Design review of a minibinder against a cAMP-binding domain

The starting design is a 63-residue helical minibinder that lies across several helices and neighbouring loops of its target, a cAMP-binding domain from Actinomycetota of the kind found in CRP and protein kinase regulatory subunits. Nothing here is measured: every structure and outcome is a prediction.

Target sequence: MRLACPFVVVDGAAAPLDGRVRAALAASHLRGLPPGLTAALLEGARCVGVSAGDTMHRVGEDERHVELVVRGLVRVHASAPDGRTLTVRYCPLGALIGTLSLYAEPFVMPVTTQAVVDSELLAIRPGVVRGLADRDVRVARALLHELSERATAFAAEIGGSAFSTVRQRVGRHLLDLAAQCQQGPELVAPISQQELADAVGTVREVVVRTLRELRREGVLETGRHGVRILAPERLSAEAFRPPDGWNTGP

Starting binder: MPERLLRFYSRYWRFLGGNFPLSELIEIFKEVGLTDEEIKDVFKDNFPDFRNLTDEEFRELLR

In silico complex, binder last:
């Protein structure tokens, strides 16, 4: 399918940045860079459209990449030896994908990236990013902030995975998907039970049991189009409840 | 309900990959000069829970 990317590609001639690209930059750790430095960073950047379900980068590939999510949602996942997958990270608006590829030596893609929904990204040239970071500490600091947030988020996710139940992880994933894919008043997560098991790091039988319990409680229903959330407030209150002792104030 | 939904997802959205709380994102978009219409379009494109907000509800959200 042809790439349908609705924003201006920065290529050789100065053009005003599309509002969607400006929003994505503002939602990223690049937001603090002055306009001249941002323009230099985007030298030769290209708009990339990715269809829902398509793989962008596979484990084992060695091509360096830096991509900014402008619209949509990308999932980063690892595979277990038994074929199960585990979601490592979601990448929504403003997420930078592939900053780890800039300085790892050698670089080998440790995970697979896949579009969850139709997504639009700005592919930024890795050589340009590295070159600017070598010469301007503000670019290097932006990359350090991105890496620090990634490391902090991974630590929190590891802790959350260690203390969250499968039921909580299922609820969080369903809510996130339904929210990102909503096209009307109904909240539908377009995901199979096997895909859900992969996303939350369990086996299908556990997901089937979990969904049955939630269905009996009137929280959701299952069907051929996925999982329809009937009581989103109840599901979210349980799914996003932090462990006891965590500060949940404003 | 829009404010409660925004507050709830703002609190937990960061654990799901968001770089900034959603409420902070609105301020950031204003600071970089996005118009209210541009902010509305970005929110509707990226946060489906907001697609069905009325114009009045969206104005309240953006206040």
């Amino acid at each position: 399918m042809r790439l349908a990317c609705p924003f201006v590609v920065v290529d050789g001639a100065a053009a005003p940045l599309d509002g969607r690209v400006r929003a994505a930059l503002a939602a990223s750790h690049l937001r603090g860079l002055p306009p001249g430095l941002t323009a230099a960073l985007l030298e030769g950047a290209r708009c990339v459209g990715v269809s829902a379900g398509d793989t962008m980068h596979r484990v084992g590939e060695d091509e360096r990449h830096v991509e900014l999510v402008v619209r949509g949602l990308v999932r980063v996942h690892a595979s277990a030896p038994d074929g199960r997958t585990l979601t490592v990270r979601y990448c929504p608006l403003g997420a930078l994908i592939g900053t780890l590829s800039l300085y790892a030596e050698p670089f080998v893609m440790p995970v697979t990236t896949q579009a969850v929904v139709d997504s639009e990204l700005l592919a930024i040239r890795p050589g340009v990013v590295r070159g600017l970071a070598d010469r301007d500490v503000r670019v290097a600091r932006a990359l350090l902030h991105e890496l620090s947030e990634r490391a902090t988020a991974f630590a929190a996710e590891i802790g959350g995975s260690a203390f969250s139940t499968v039921r909580q992880r299922v609820g969080r994933h369903l809510l996130d998907l339904a929210a990102q894919c909503q096209q009307g008043p109904e909240l539908v997560a377009p995901i199979s039970q096997q895909e859900l098991a992969d996303a939350v790091g369990t086996v299908r039988e556990v997901v089937v049991r979990t969904l049955r319990e939630l269905r009996r409680e009137g929280v959701l229903e299952t069907g051929r189009h996925g999982v329809r959330i009937l009581a989103p407030e109840r599901l979210s209150a349980e799914a996003f409840r932090p462990p006891d002792g965590w500060n949940t104030g404003p | 309900m829009p404010e409660r939904l925004l507050r709830f997802y703002s609190r937990y959205w960061r654990f799901l990959g968001g770089n900034f709380p959603l409420s902070e994102l609105i301020e950031i978009f204003k600071e970089v000069g996005l118009t209210d219409e541009e902010i509305k379009d970005v929110f509707k494109d990226n946060f489906p829970d907001f697609r069905n907000l009325t114009d009045e509800e969206f104005r309240e959200l953006l206040r």

The binder's first helix meets the target's Pro92, Glu149, Asp176 and Phe240. The following loop and second helix cover the target's Ala23, Ala26 and Ala27, flanked by Arg22 and Arg31. The third helix reaches the target's Arg22, Arg71 and Leu93, and the fourth rests near its Gln182.

Round 1 assesses Y12V with N46E, and the binder is predicted to underperform the starting design. Tyr12 had rested on the target's Phe240, while Asn46 lay against its Arg71 and Leu93 and hydrogen-bonded to its Gly72 backbone. The variant finds no reliable placement, so neither edit can be singled out, and both are dropped.

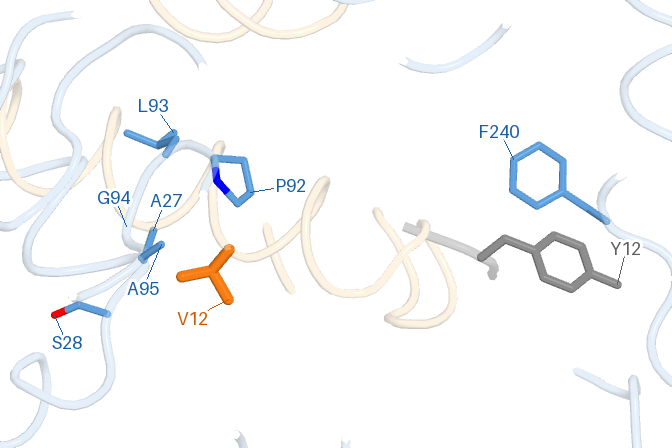
Y12V laid onto the earlier pose near the target's Pro92, Leu93 and Phe240, with the old side chain gray, the new one orange and target residues blue. These views use one predicted model apiece and draw its polar contacts as dashes; the text counts only contacts that most of the models share.

With W13Y and F15R in round 2, the binder is predicted to bind more tightly. Trp13 touched the target's Pro92; Tyr13 keeps that contact, adds Leu93 and hydrogen-bonds to its backbone. Phe15 had no stable partner, whereas Arg15 lies on the target's Phe240, though close to the like charge of Arg172. Either edit may contribute, and this becomes the current lead.

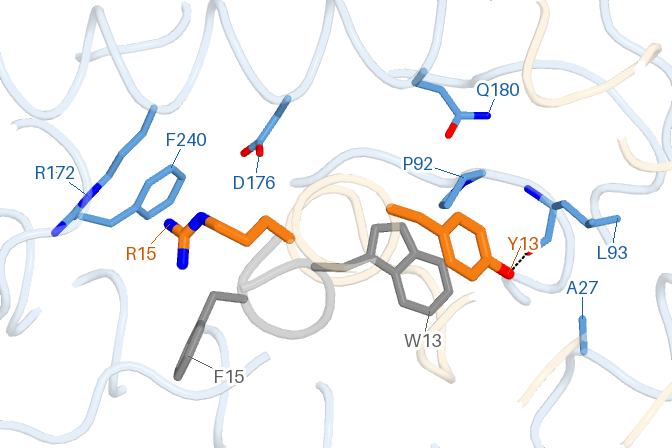
W13Y and F15R with the target's Pro92, Leu93, Arg172, Asp176 and Phe240.

Modelling suggests that F8L with N52S, in round 3, hinders recognition of the target. Leu8 reaches the target's Arg234 where Phe8 had no lasting contact, and position 52 stays unengaged. These contacts do not explain the loss, and the lead stands.

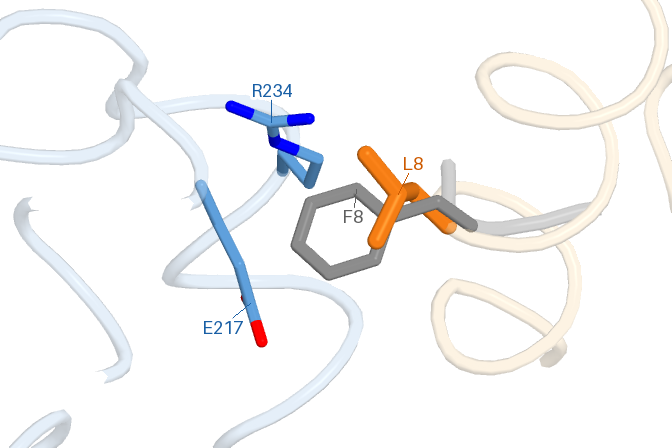
F8L near the target's Glu217 and Arg234, with the old binder laid onto the new pose.

Round 4 assesses F8Y, Y13F and R14M, which are predicted to perform about like the current lead. Tyr8 gains contact with the target's Ala179. Phe13 still covers the target's Pro92 and Leu93 but lacks the hydroxyl for the backbone bond. Position 14 holds no steady contact in either the lead or the variant. The ring at 13 may matter more than its hydroxyl, unless Tyr8 compensates. None is kept.

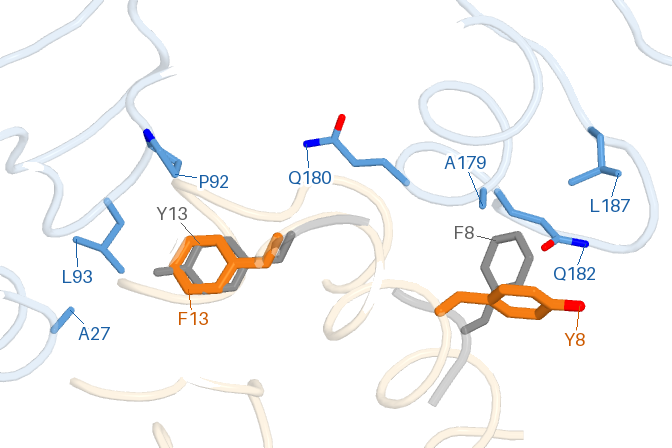
Y13F and F8Y with the target's Pro92, Leu93 and Ala179.

With L16Y, F20M and D49M in round 5, predicted binding is about unchanged. Tyr16 retains leucine's contact with the target's Tyr90 and adds a hydrogen bond to Asp176. Met20 covers the target's Ala27 and Arg31 as phenylalanine did, and Met49 reaches its Ala179 and Gln182, where aspartate was unengaged. The extra contacts bring no net gain, so the lead stays.

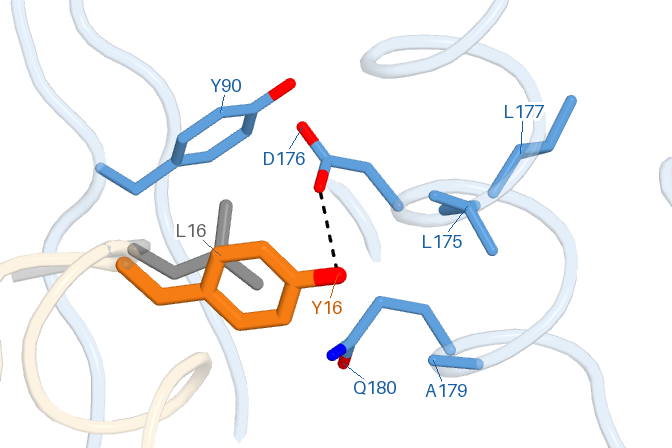
L16Y with the target's Tyr90 and Asp176.

Modelling suggests that R11E with N52K, in round 6, leaves recognition much the same. Glu11 forms a salt bridge with the target's Arg241, which Arg11 did not engage, and position 52 remains free. The binder's Val32 meanwhile loses its backbone hydrogen bond to the target's Arg22, perhaps offsetting the gain. The pair is set aside.

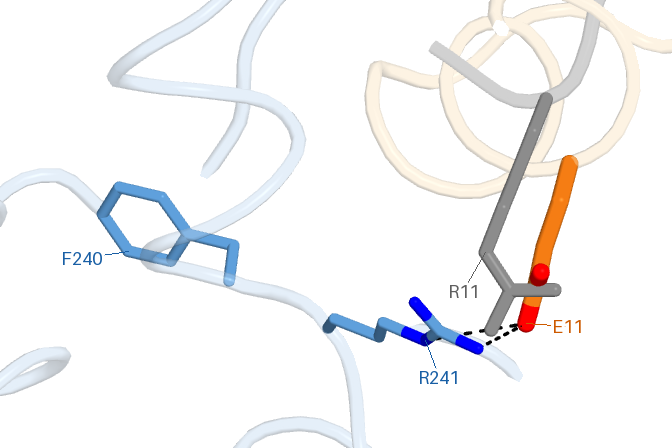
R11E with the target's Phe240 and Arg241.

Round 7 assesses F8R, I28A and G33N, and the binder is predicted to outperform the current lead. Arg8, like Phe8, has no stable partner. Ala28 only grazes the target's Ala26 and Arg31, which isoleucine pressed against, while Asn33 turns a faint contact with the target's Arg22 into a backbone hydrogen bond. The binder's Glu24 now pairs with the target's Arg31, and its Phe20 reaches the target's Ser28. Less bulk at 28 may let this region settle, though no edit is isolated. All three carry forward.

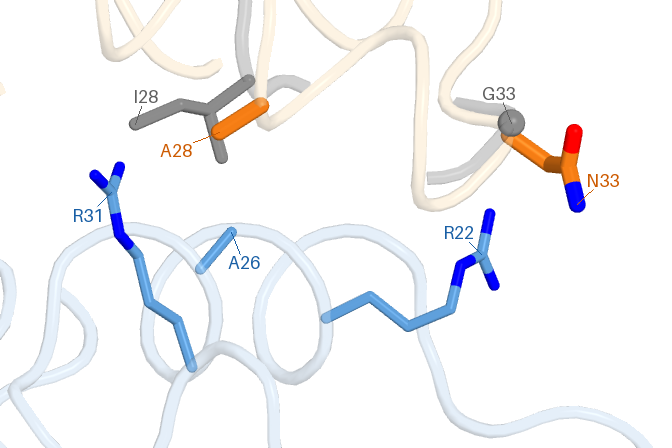
I28A and G33N with the target's Arg22, Ala26 and Arg31.

With R11E and F20I in round 8, the binder is predicted to bind more loosely. Position 11 makes no steady contact either way. Phe20 spanned the target's Ala27, Ser28, His29 and Arg31; Ile20 keeps only Arg31, and the binder's Glu24 loses its salt bridge. Since R11E and Met20 each appeared in neutral variants, isoleucine's shorter, branched shape is the likelier cause. The lead is unchanged.

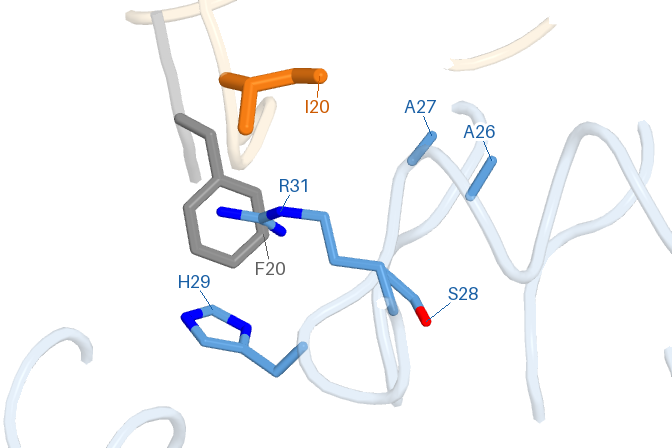
F20I with the target's Ala27, Ser28, His29 and Arg31.

Modelling suggests that Y12I, N19S and N52K, in round 9, enhance recognition. Position 12 trades the target's Ala237 for Ala179, a nonpolar partner suited to isoleucine. Ser19 gives up asparagine's hydrogen bonds to the target's His29 and the Ala27 and Gly94 backbone, but stays against His29 and bonds to Glu149. The previously unengaged position 52 now brushes the target's loop around Gly184. The credit cannot be divided, and all three enter the lead.

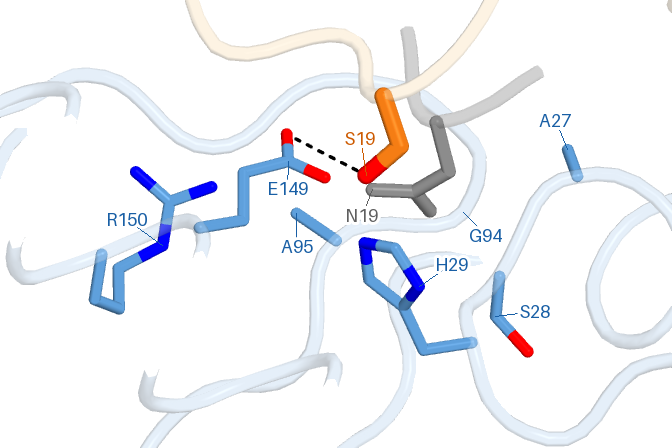
N19S with the target's Ala27, His29, Gly94 and Glu149.

Round 10 assesses I12N, R15H and N46M, which are predicted to fall far below the current lead. Polar Asn12 leaves the target's Ala179. In the lead, Arg15 forms a salt bridge with the target's Asp176 and lies on Phe240; His15 merely touches Asp176. Met46 keeps the target's Leu93 but loses Arg71 and the Gly72 hydrogen bond, and the binder's Tyr13 and Phe47 lose their packing on Leu93. Any of these losses could matter, and the edits are discarded.

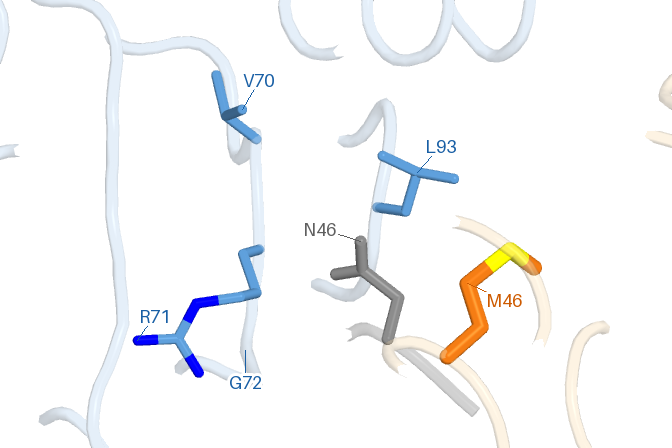
N46M with the target's Arg71, Gly72 and Leu93.

With Y13L and L16Q in round 11, predicted binding is far weaker. Leu13 loses tyrosine's hold on the target's Pro92 and Leu93. Gln16 abandons the target's Tyr90, Asp176 and Gln180 and only skims other residues as the binder shifts. Removing both a ring and a nonpolar side chain plausibly unseats the first helix. Neither edit is kept.

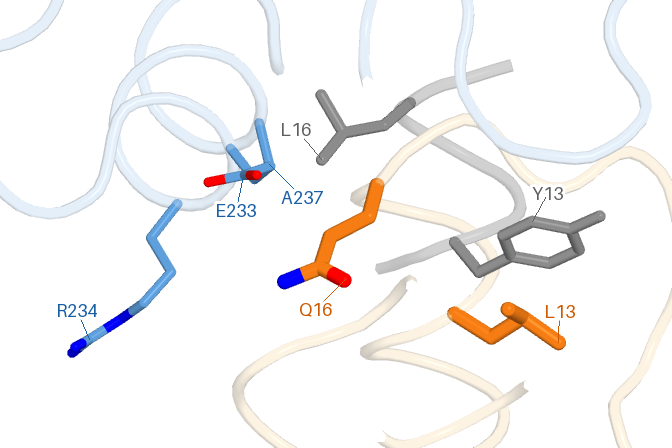
L16Q and Y13L with the target's Glu233, Arg234 and Ala237, the old binder laid onto the new pose.

Modelling suggests that Y9R with R15F, in round 12, greatly hinders recognition. Tyr9 lay against the target's Ala179 and hydrogen-bonded to its backbone; Arg9 finds no stable partner. Phe15 cannot pair with the target's Asp176 and ends up on its Ala27 in a shifted pose. The first helix appears to have lost its anchoring, and the lead stands.

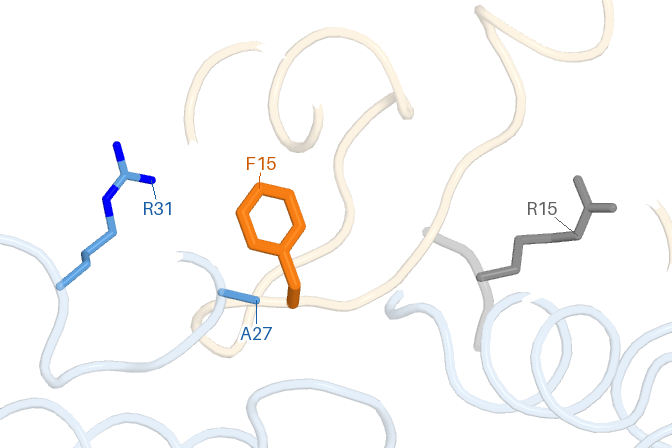
R15F near the target's Ala27 and Arg31, with the old binder laid onto the new pose.

Round 13 assesses L25Q, A28V and N46D, and the binder is predicted to do far worse than the current lead. It has no dependable pose, so explanations are tentative. Gln25 puts a polar group where leucine covered the target's Ala27, and Val28 adds bulk beside its Ala26. Asp46 lacks the amide donor that could serve the target's Gly72 backbone. All are dropped.

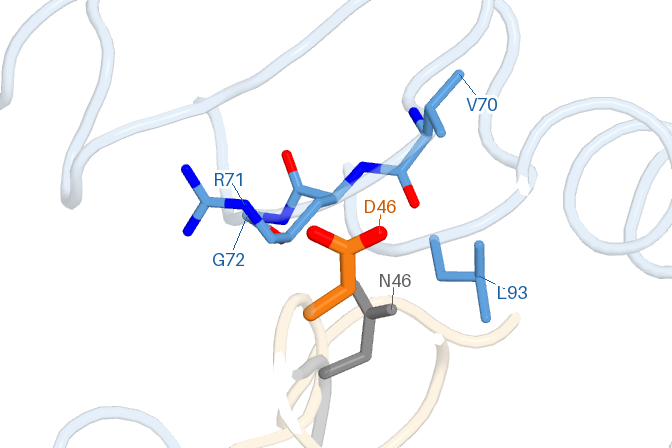
N46D laid onto the earlier pose by the target's Arg71, Gly72 and Leu93.

With R15F, L16F and E24D in round 14, the binder is predicted to bind far more loosely. Phe15 keeps the target's Phe240 but forfeits the Asp176 salt bridge. Phe16 retains only the target's Tyr90, and the shorter Asp24 hardly reaches its Arg31, glutamate's former partner. Losing these charge pairs probably outweighs anything the rings offer. The lead stays.

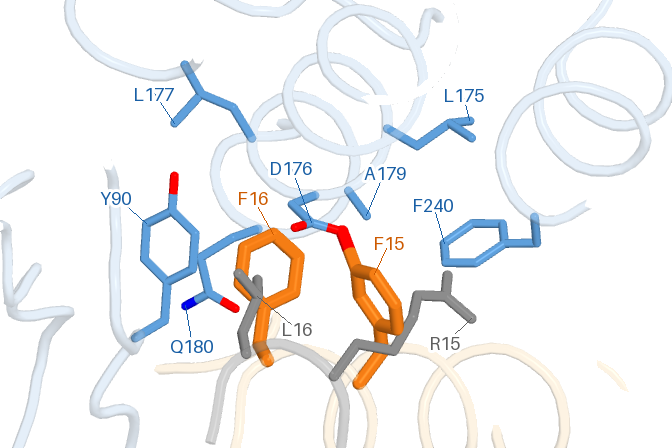
L16F and R15F with the target's Tyr90, Asp176 and Phe240.

Modelling suggests that G17A with D45L, in round 15, severely hinders recognition. Gly17 sat just off the target's Tyr90, Pro92, Glu149 and Arg150, and Asp45 lay against its Arg71. No credible pose emerges. A methyl at 17 may crowd the interface or strain the loop, and Leu45 removes a negative charge beside an arginine. Neither is kept.

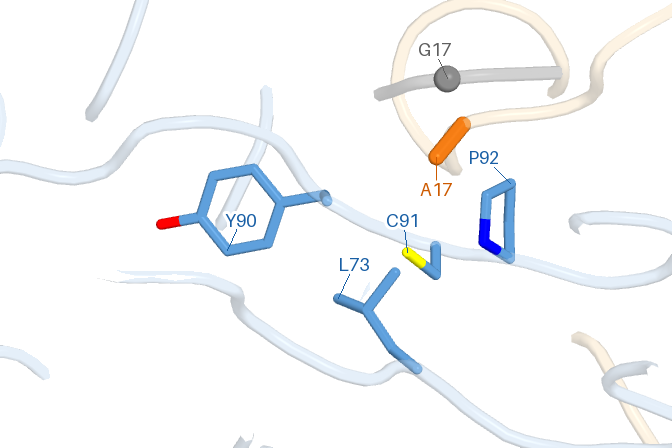
G17A laid onto the earlier pose near the target's Tyr90 and Pro92.

The best design overall comes from round 9 and carries F8R, Y12I, W13Y, F15R, N19S, I28A, G33N and N52K. It is predicted to be far better than the start, with a confidently modelled interface.

Final binder: MPERLLRRYSRIYRRLGGSFPLSELIEAFKEVNLTDEEIKDVFKDNFPDFRKLTDEEFRELLR

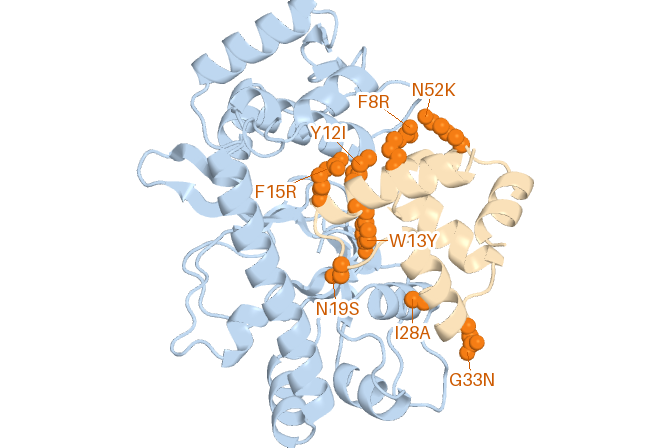
The final complex, with the target pale blue, the binder pale orange and side chains that differ from the start as orange spheres.

Because edits came in groups, the preferences at single positions are inferences. On the binder's first helix, the predictions favor Tyr9 and Ile12 against the target's Ala179, an aromatic ring at 13 over its Pro92 and Leu93, Arg15 paired with its Asp176, and leucine or perhaps tyrosine at 16 against its Tyr90. In the next loop they favor Gly17, Ser19 toward the target's Glu149, and a far-reaching nonpolar side chain at 20.

The target's alanine patch suits the binder's nonpolar Leu25, Phe29, Val32, Leu34 and Val42, with a small residue at 28. The target's Arg31 and Arg22 pair with the binder's Glu24 and Glu38, and Arg22 also bonds to the binder's backbone at 32 and 33. The binder's Asp45 and Asn46 are best retained beside the target's Arg71, since every variant replacing either is predicted to do worse. The predictions also argue against removing Arg15, shortening Glu24, placing isoleucine at 20, or making positions 12, 16 or 25 small and polar or amide-bearing. Added contacts at peripheral positions such as 11 and 49 show no predicted benefit.